Engineer: The target is an isochorismatase hydrolase from Mycobacteriaceae.

Its sequence is: MEAREPAAAAAPSLGGPVEVDPKECALLVTGCQHGVLDSLPDADNLVLKINAAIDIVRLHGGHIVFARMAFDDLDFRFTPTTNCEFSALAREGRFRDRTPESAVHQAAAVKPTDVMVRTTRLGAFSTTDLDEQLTNLGVTTLIVAGAHTSGTVLSTVREAADRDYRLIILSDCCADPDTENHRFLMTRIFPRQAEITTATELYLSLAADKADRQRNSATGHTAHAG

The starting minibinder, 94 residues long, is: SKPAYEEILRVVNALTDDMGFKSLEDIDAEALEGNPGVIHSMKVVLRLSFINLPPEHKKTIEELKEARKSNSVKDLKSALITFKPKLLKMIANA

Here is the predicted structure of the unmutated complex.
Amino acid sequence: MEAREPAAAAAPSLGGPVEVDPKECALLVTGCQHGVLDSLPDADNLVLKINAAIDIVRLHGGHIVFARMAFDDLDFRFTPTTNCEFSALAREGRFRDRTPESAVHQAAAVKPTDVMVRTTRLGAFSTTDLDEQLTNLGVTTLIVAGAHTSGTVLSTVREAADRDYRLIILSDCCADPDTENHRFLMTRIFPRQAEITTATELYLSLAADKADRQRNSATGHTAHAG
Amino acid sequence: SKPAYEEILRVVNALTDDMGFKSLEDIDAEALEGNPGVIHSMKVVLRLSFINLPPEHKKTIEELKEARKSNSVKDLKSALITFKPKLLKMIANA
Repeated sequence: MEAREPAAAAAPSLGGPVEVDPKECALLVTGCQHGVLDSLPDADNLVLKINAAIDIVRLHGGHIVFARMAFDDLDFRFTPTTNCEFSALAREGRFRDRTPESAVHQAAAVKPTDVMVRTTRLGAFSTTDLDEQLTNLGVTTLIVAGAHTSGTVLSTVREAADRDYRLIILSDCCADPDTENHRFLMTRIFPRQAEITTATELYLSLAADKADRQRNSATGHTAHAG
Repeated sequence: SKPAYEEILRVVNALTDDMGFKSLEDIDAEALEGNPGVIHSMKVVLRLSFINLPPEHKKTIEELKEARKSNSVKDLKSALITFKPKLLKMIANA
């Protein structure tokens, strides 16, 4: 396993700016699919917030990843009965690939250059080559968004933490049909493995870092004295 | 709520700071016309503004959504200039 330095060894900053190279970041959007979002009371608003996060990360040169759960015929056929959740989904024919249910939400700001992985379980890593793809892109920081907070988000956060990624979770870009599950995870569980913030705070942190670089260049402070 | 409006104001002010201007009015839209980074930055700020506004501001939310469709720096600037006084009034009334 490749050991990742924690986010360029940036010291933890309680309430302060996050020092991260956006080009080493990927926004990982999981479960932004019609079949997942249909259970949410305000799915359209969640997609608008996810699109804001996508815009922010692209503005600063970061990568965008979509993880979508979808099953082909072999996936359905070989889901073991020992997995109670996924065997039930298989019996119901849920999330069949190339159907509207498994499609990324039509309003999501997908581009052809984005990374797309197809999962057959909850986490974004365990059934995909995502870790290899992120490593090849030089990604060491994951910014996590999507739904459900207690489903694919939870599993993905655990899998990424076990792979030594620096984690930032956008609490306003995640949602769960059970608002208490969402609150509990964001306040009691995820902070042990991740920085919890919002799309707005991410923007403000990245904008502040950019402004500082521009001021330093304009004053000649870093202007190639060497 | 007052914290939400103040957060949006921080976002709007960060745009002018990032671009090196003291105010929205000082942004040189003619010189910056067609600049994809400027257009993208303004569109991000417009989106962050309308997603964070309380839903009772439907008319303002729709105005911001509509303005965001433009690729004209002049149009985007005008939308932000129109929005900021409304935002300051929302803060004052909160």

What is the site like?

Analyst: It is a helical surface where the target's Leu48, Ala52, Ile56, Leu59, Tyr203 and Leu204 offer hydrophobic packing, and its Asp55, Glu201, Lys210 and Arg215 supply charges. The binder meets it mainly with helices 1 and 2. All structures and binding effects here are computed predictions rather than measurements.

Engineer: What does G37R+F50I do?

Analyst: It is predicted to impair binding. In the starting helix 2, Gly37 grazes target Leu59 and Phe50 rests against target Leu48. The mutant cannot be placed reliably on the target, so no new contacts explain the loss, and the start remains the running best.

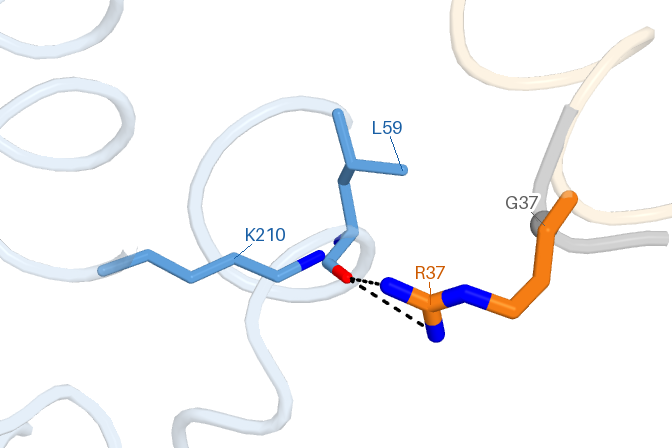
G37R beside target Leu59 and Lys210, with the old residue gray, the new side chain orange and target residues blue. Each close-up shows one of several predicted models, with close polar atoms joined by dashes; a bond that most other predictions lack is treated as absent in the text.

Engineer: And A14T+H40Y?

Analyst: Predicted binding is essentially unchanged, so neither is kept. In helix 1, Thr14 packs against target Tyr203, which alanine only brushed. In helix 2, Tyr40 retains histidine's hydrogen bond to the target Asp55 backbone and adds one to its side chain, but loses target Arg58. These changes may offset each other.

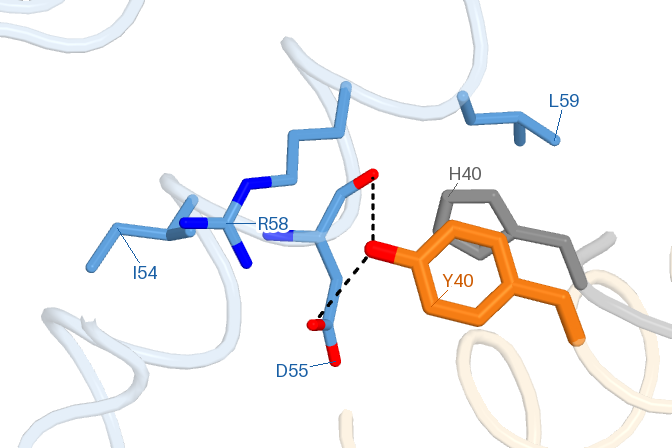
H40Y with target Asp55, Arg58 and Leu59.

Engineer: How does R47L fare?

Analyst: It gives a predicted gain and becomes the running best. Arg47 in helix 2 lies against target Asn51 and Ala52 and forms a salt bridge with target Asp55. Leucine keeps only the Ala52 contact. A compact hydrophobic group may suit that spot, and the bridge may be dispensable because binder Arg68 also pairs with Asp55.

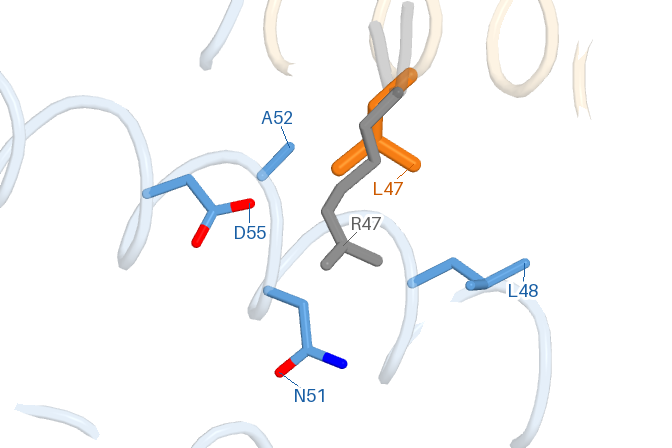
R47L with target Asn51, Ala52 and Asp55.

Engineer: What about S41F?

Analyst: That is a predicted loss, so serine stays. Ser41 in helix 2 hardly reaches target Leu59, whereas phenylalanine presses against both it and target Tyr203. Binder Ala14 also gains packing on Tyr203. The added contacts do not explain the loss, though the ring may be too bulky here.

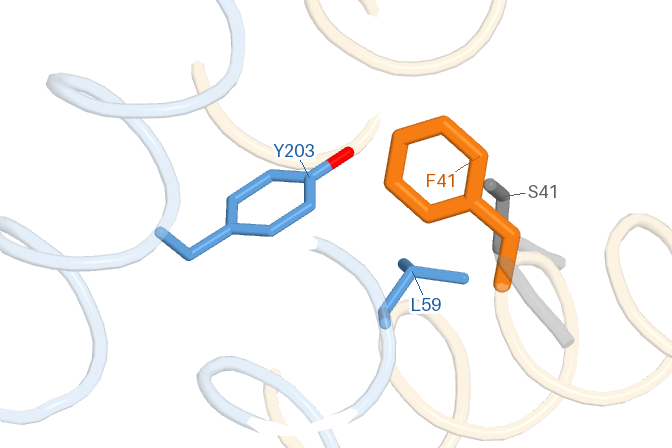
S41F with target Leu59 and Tyr203.

Engineer: What happens with E7L+D18A?

Analyst: A large predicted gain makes this the running best. In helix 1, Leu7 keeps glutamate's contact with target Thr200 while removing a negative charge near target Glu201. Ala18 gives up a salt bridge to target Lys210. Binder Val11 also loses its contact with target Thr200, as does binder Ile51 with target Lys49. Relief of charge repulsion plausibly outweighs all this, but neither mutation is tested alone.

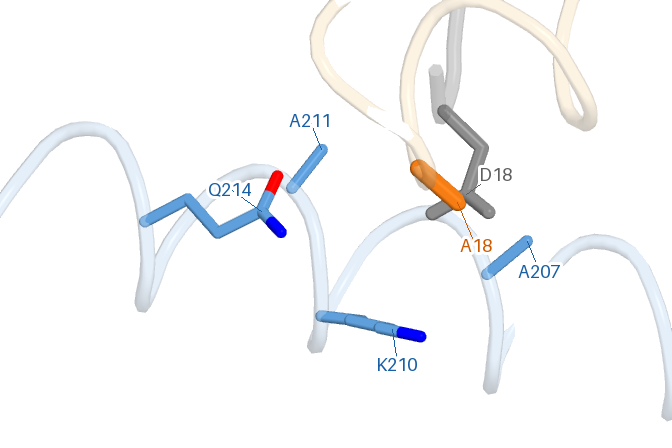
D18A with target Ala207, Lys210 and Gln214.

Engineer: And V11L+L48Y?

Analyst: The pair is predicted to impair binding severely and is dropped. Binder Val11 sits against target Tyr203 and Leu204, and binder Leu48 against target Ile56 and Tyr203. Larger side chains may overfill this hydrophobic patch, although the mutant has no dependable modelled arrangement to confirm that.

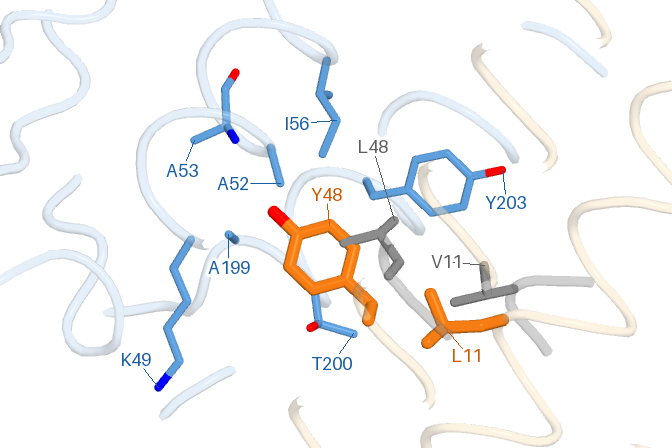
V11L+L48Y with target Ala52, Ile56, Thr200 and Tyr203.

Engineer: What does L7Y do?

Analyst: It brings a large predicted loss, so leucine stays. Tyrosine keeps the contact with target Thr200 and adds packing and a hydrogen bond to target Glu201. Those contacts do not account for the result; accommodating the ring may cost more than they return.

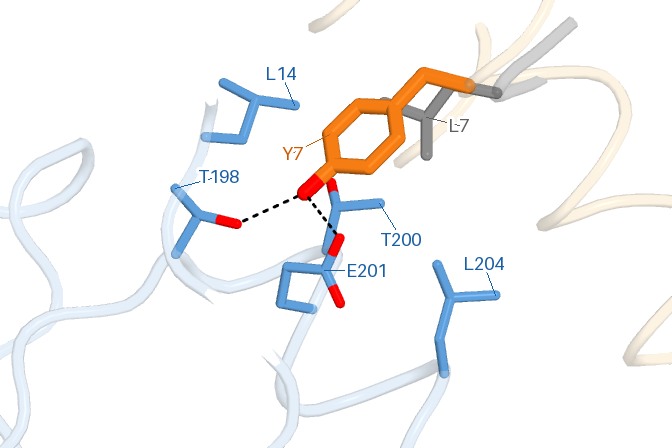
L7Y with target Thr200, Glu201 and Leu204.

Engineer: How about L7I+I51M?

Analyst: The prediction is about level, and the running best stands. Ile7 adds target Glu201 and Leu204 to the Thr200 contact. In helix 2, Ile51 only skims target Ala52, while Met51 leans on target Lys49. Both positions seem to tolerate a similar hydrophobic residue, unless opposing effects cancel.

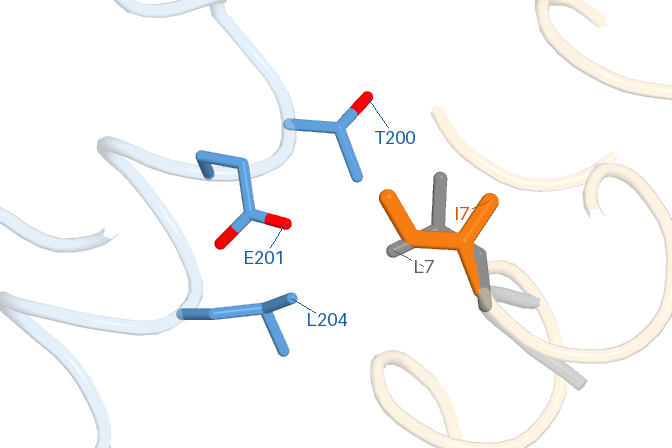
L7I with target Thr200, Glu201 and Leu204.

Engineer: And S41E?

Analyst: It is predicted to improve binding greatly and is carried forward. In the running best, Ser41 contacts just target Leu59. Glutamate keeps that, packs against and hydrogen-bonds to target Tyr203, and forms a salt bridge with target Lys210. Phenylalanine also reaches Tyr203, so the polar interactions probably make the difference.

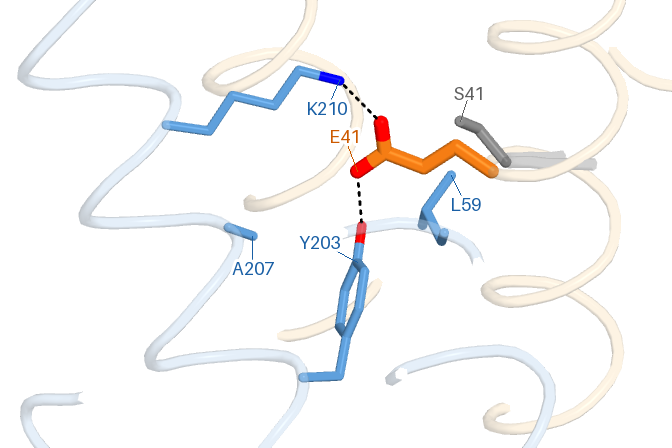
S41E with target Leu59, Tyr203 and Lys210.

Engineer: What comes of A14L?

Analyst: The predicted loss is large, and alanine is retained. Ala14 lightly touches target Tyr203, Leu204 and Ala207. Leucine pushes against target Leu204, Ala207 and Ala208, while binder Glu41 loses its packing on Tyr203. Extra bulk here may shift the neighbouring interface.

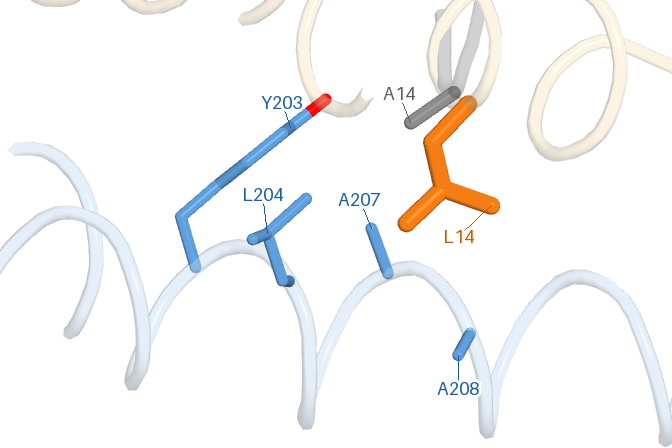
A14L with target Tyr203, Leu204, Ala207 and Ala208.

Engineer: What about L7K+R10E?

Analyst: This mutant is predicted to impair binding and is set aside. Lys7 keeps the target Thr200 contact and gains a salt bridge to target Glu201. Glu10 still meets target Leu204 but loses arginine's bridge to Glu201. Elsewhere, binder Ala18 loses a backbone hydrogen bond to target Gln214, and binder Leu48 trades target Thr200 for Ala199. An acid near Glu201 may be unfavorable, though the two mutations cannot be separated.

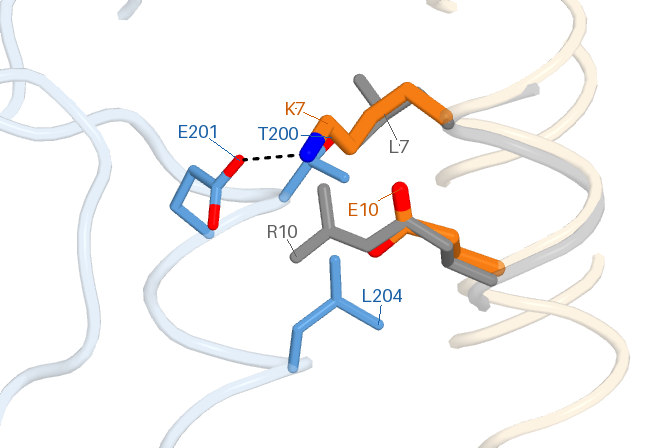
L7K+R10E with target Thr200, Glu201 and Leu204.

Engineer: And D17V+L48M?

Analyst: A large predicted loss leaves the running best in place. Asp17 in helix 1 grazes target Ala211 and Gln214, and valine only Ala211. Binder Met48 keeps target Ile56 and Thr200 but exchanges Tyr203 for Ala52. Losing that aromatic partner is a plausible cause, but D17V may contribute.

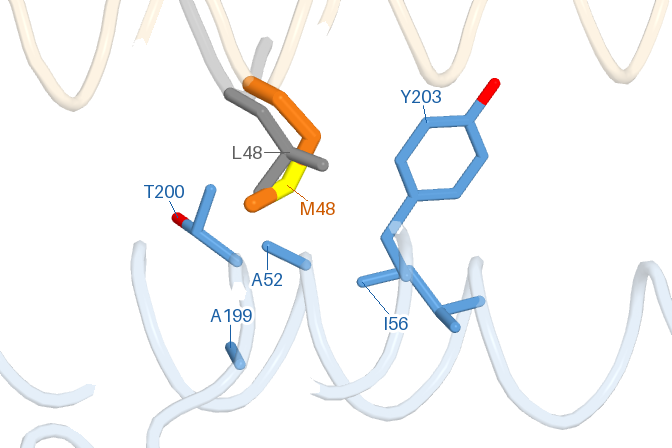
L48M with target Ala52, Ile56, Thr200 and Tyr203.

Engineer: How does E41L fare?

Analyst: It is predicted to impair binding sharply, so glutamate stays. Leucine holds on to target Leu59 but loses the interactions with target Tyr203 and Lys210, and binder His40 loses its contacts with target Asp55 and Arg58. New Tyr203 contacts from binder Val11, Ala14 and Leu15 apparently cannot compensate, which again points to the carboxylate's value.

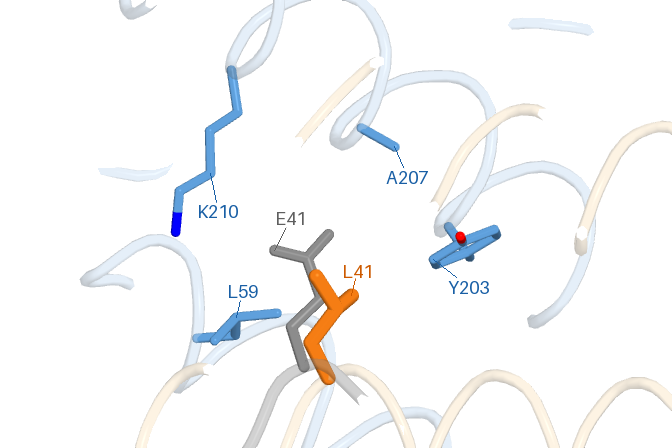
E41L with target Leu59, Tyr203 and Lys210.

Engineer: What does M19Q do?

Analyst: It makes no appreciable predicted difference and is not kept. Met19 in helix 1 scarcely reaches target Gln214, and glutamine only brushes that residue and target Lys210, which suggests a peripheral position.

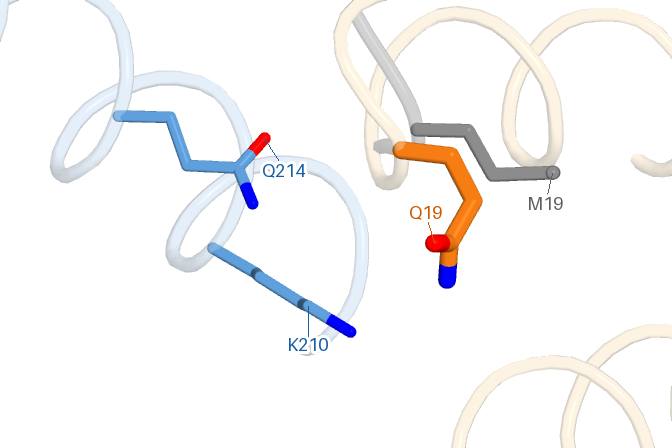
M19Q with target Lys210 and Gln214.

Engineer: And L15G?

Analyst: This is a predicted gain, and it joins the running best. Both leucine and glycine make only marginal contact with target Tyr203 from helix 1. Elsewhere, binder Asp17 gains packing on target Ala211 and a salt bridge with target Arg215, and binder Val44 reaches target Leu59. Glycine usually destabilizes a helix, but removing this side chain may let the binder settle differently.

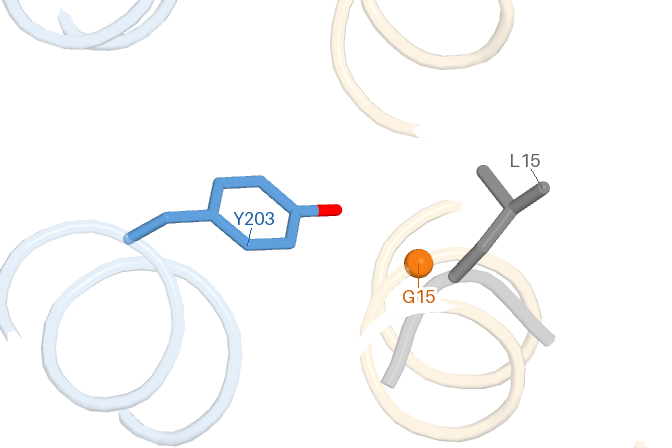
L15G with target Tyr203.

Engineer: Which design is best overall?

Analyst: The one carrying E7L+L15G+D18A+S41E+R47L, a large predicted gain over the start with a confidently modelled interface.

Its sequence is: SKPAYELILRVVNAGTDAMGFKSLEDIDAEALEGNPGVIHEMKVVLLLSFINLPPEHKKTIEELKEARKSNSVKDLKSALITFKPKLLKMIANA

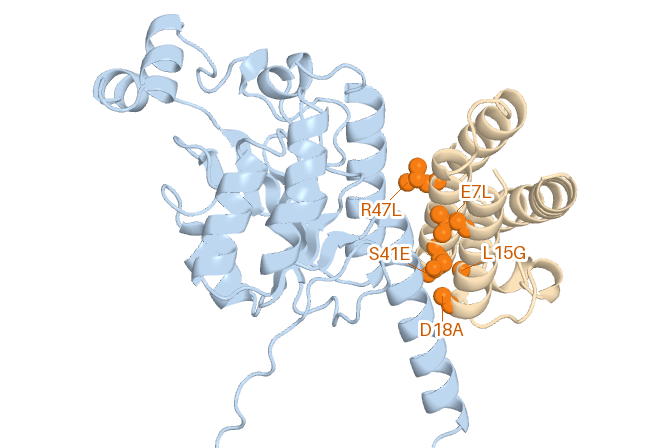
The final complex, with the target pale blue, the binder pale orange and side chains that differ from the start as orange spheres.

Engineer: What does this target want from a binder?

Analyst: The predictions favor a closely fitted hydrophobic center, with binder Val11, Val44, Val45 and Leu48 around target Tyr203. Beside it, binder Leu47 covers target Ala52, and binder Phe50 and Ile51 cover target Leu48. Binder position 7 suits an aliphatic side chain, and positions 14 and 15 small ones. Alanine at 18 is supported only together with Leu7.

Around that center, they favor complementary polar groups, most clearly binder Glu41 reaching target Tyr203 and Lys210. Binder Arg10, Asp17 and Arg68 pair with target Glu201, Arg215 and Asp55 respectively, while binder His40 and Asn52 hydrogen-bond to the target's Asp55 backbone and Thr200.

They disfavor tyrosine at binder position 7, leucine at 14 and large hydrophobic residues at 41. Paired mutations also suggest avoiding acids near target Glu201, replacements for binder Leu48, and G37R+F50I. Extra contacts alone are no guarantee of a predicted gain.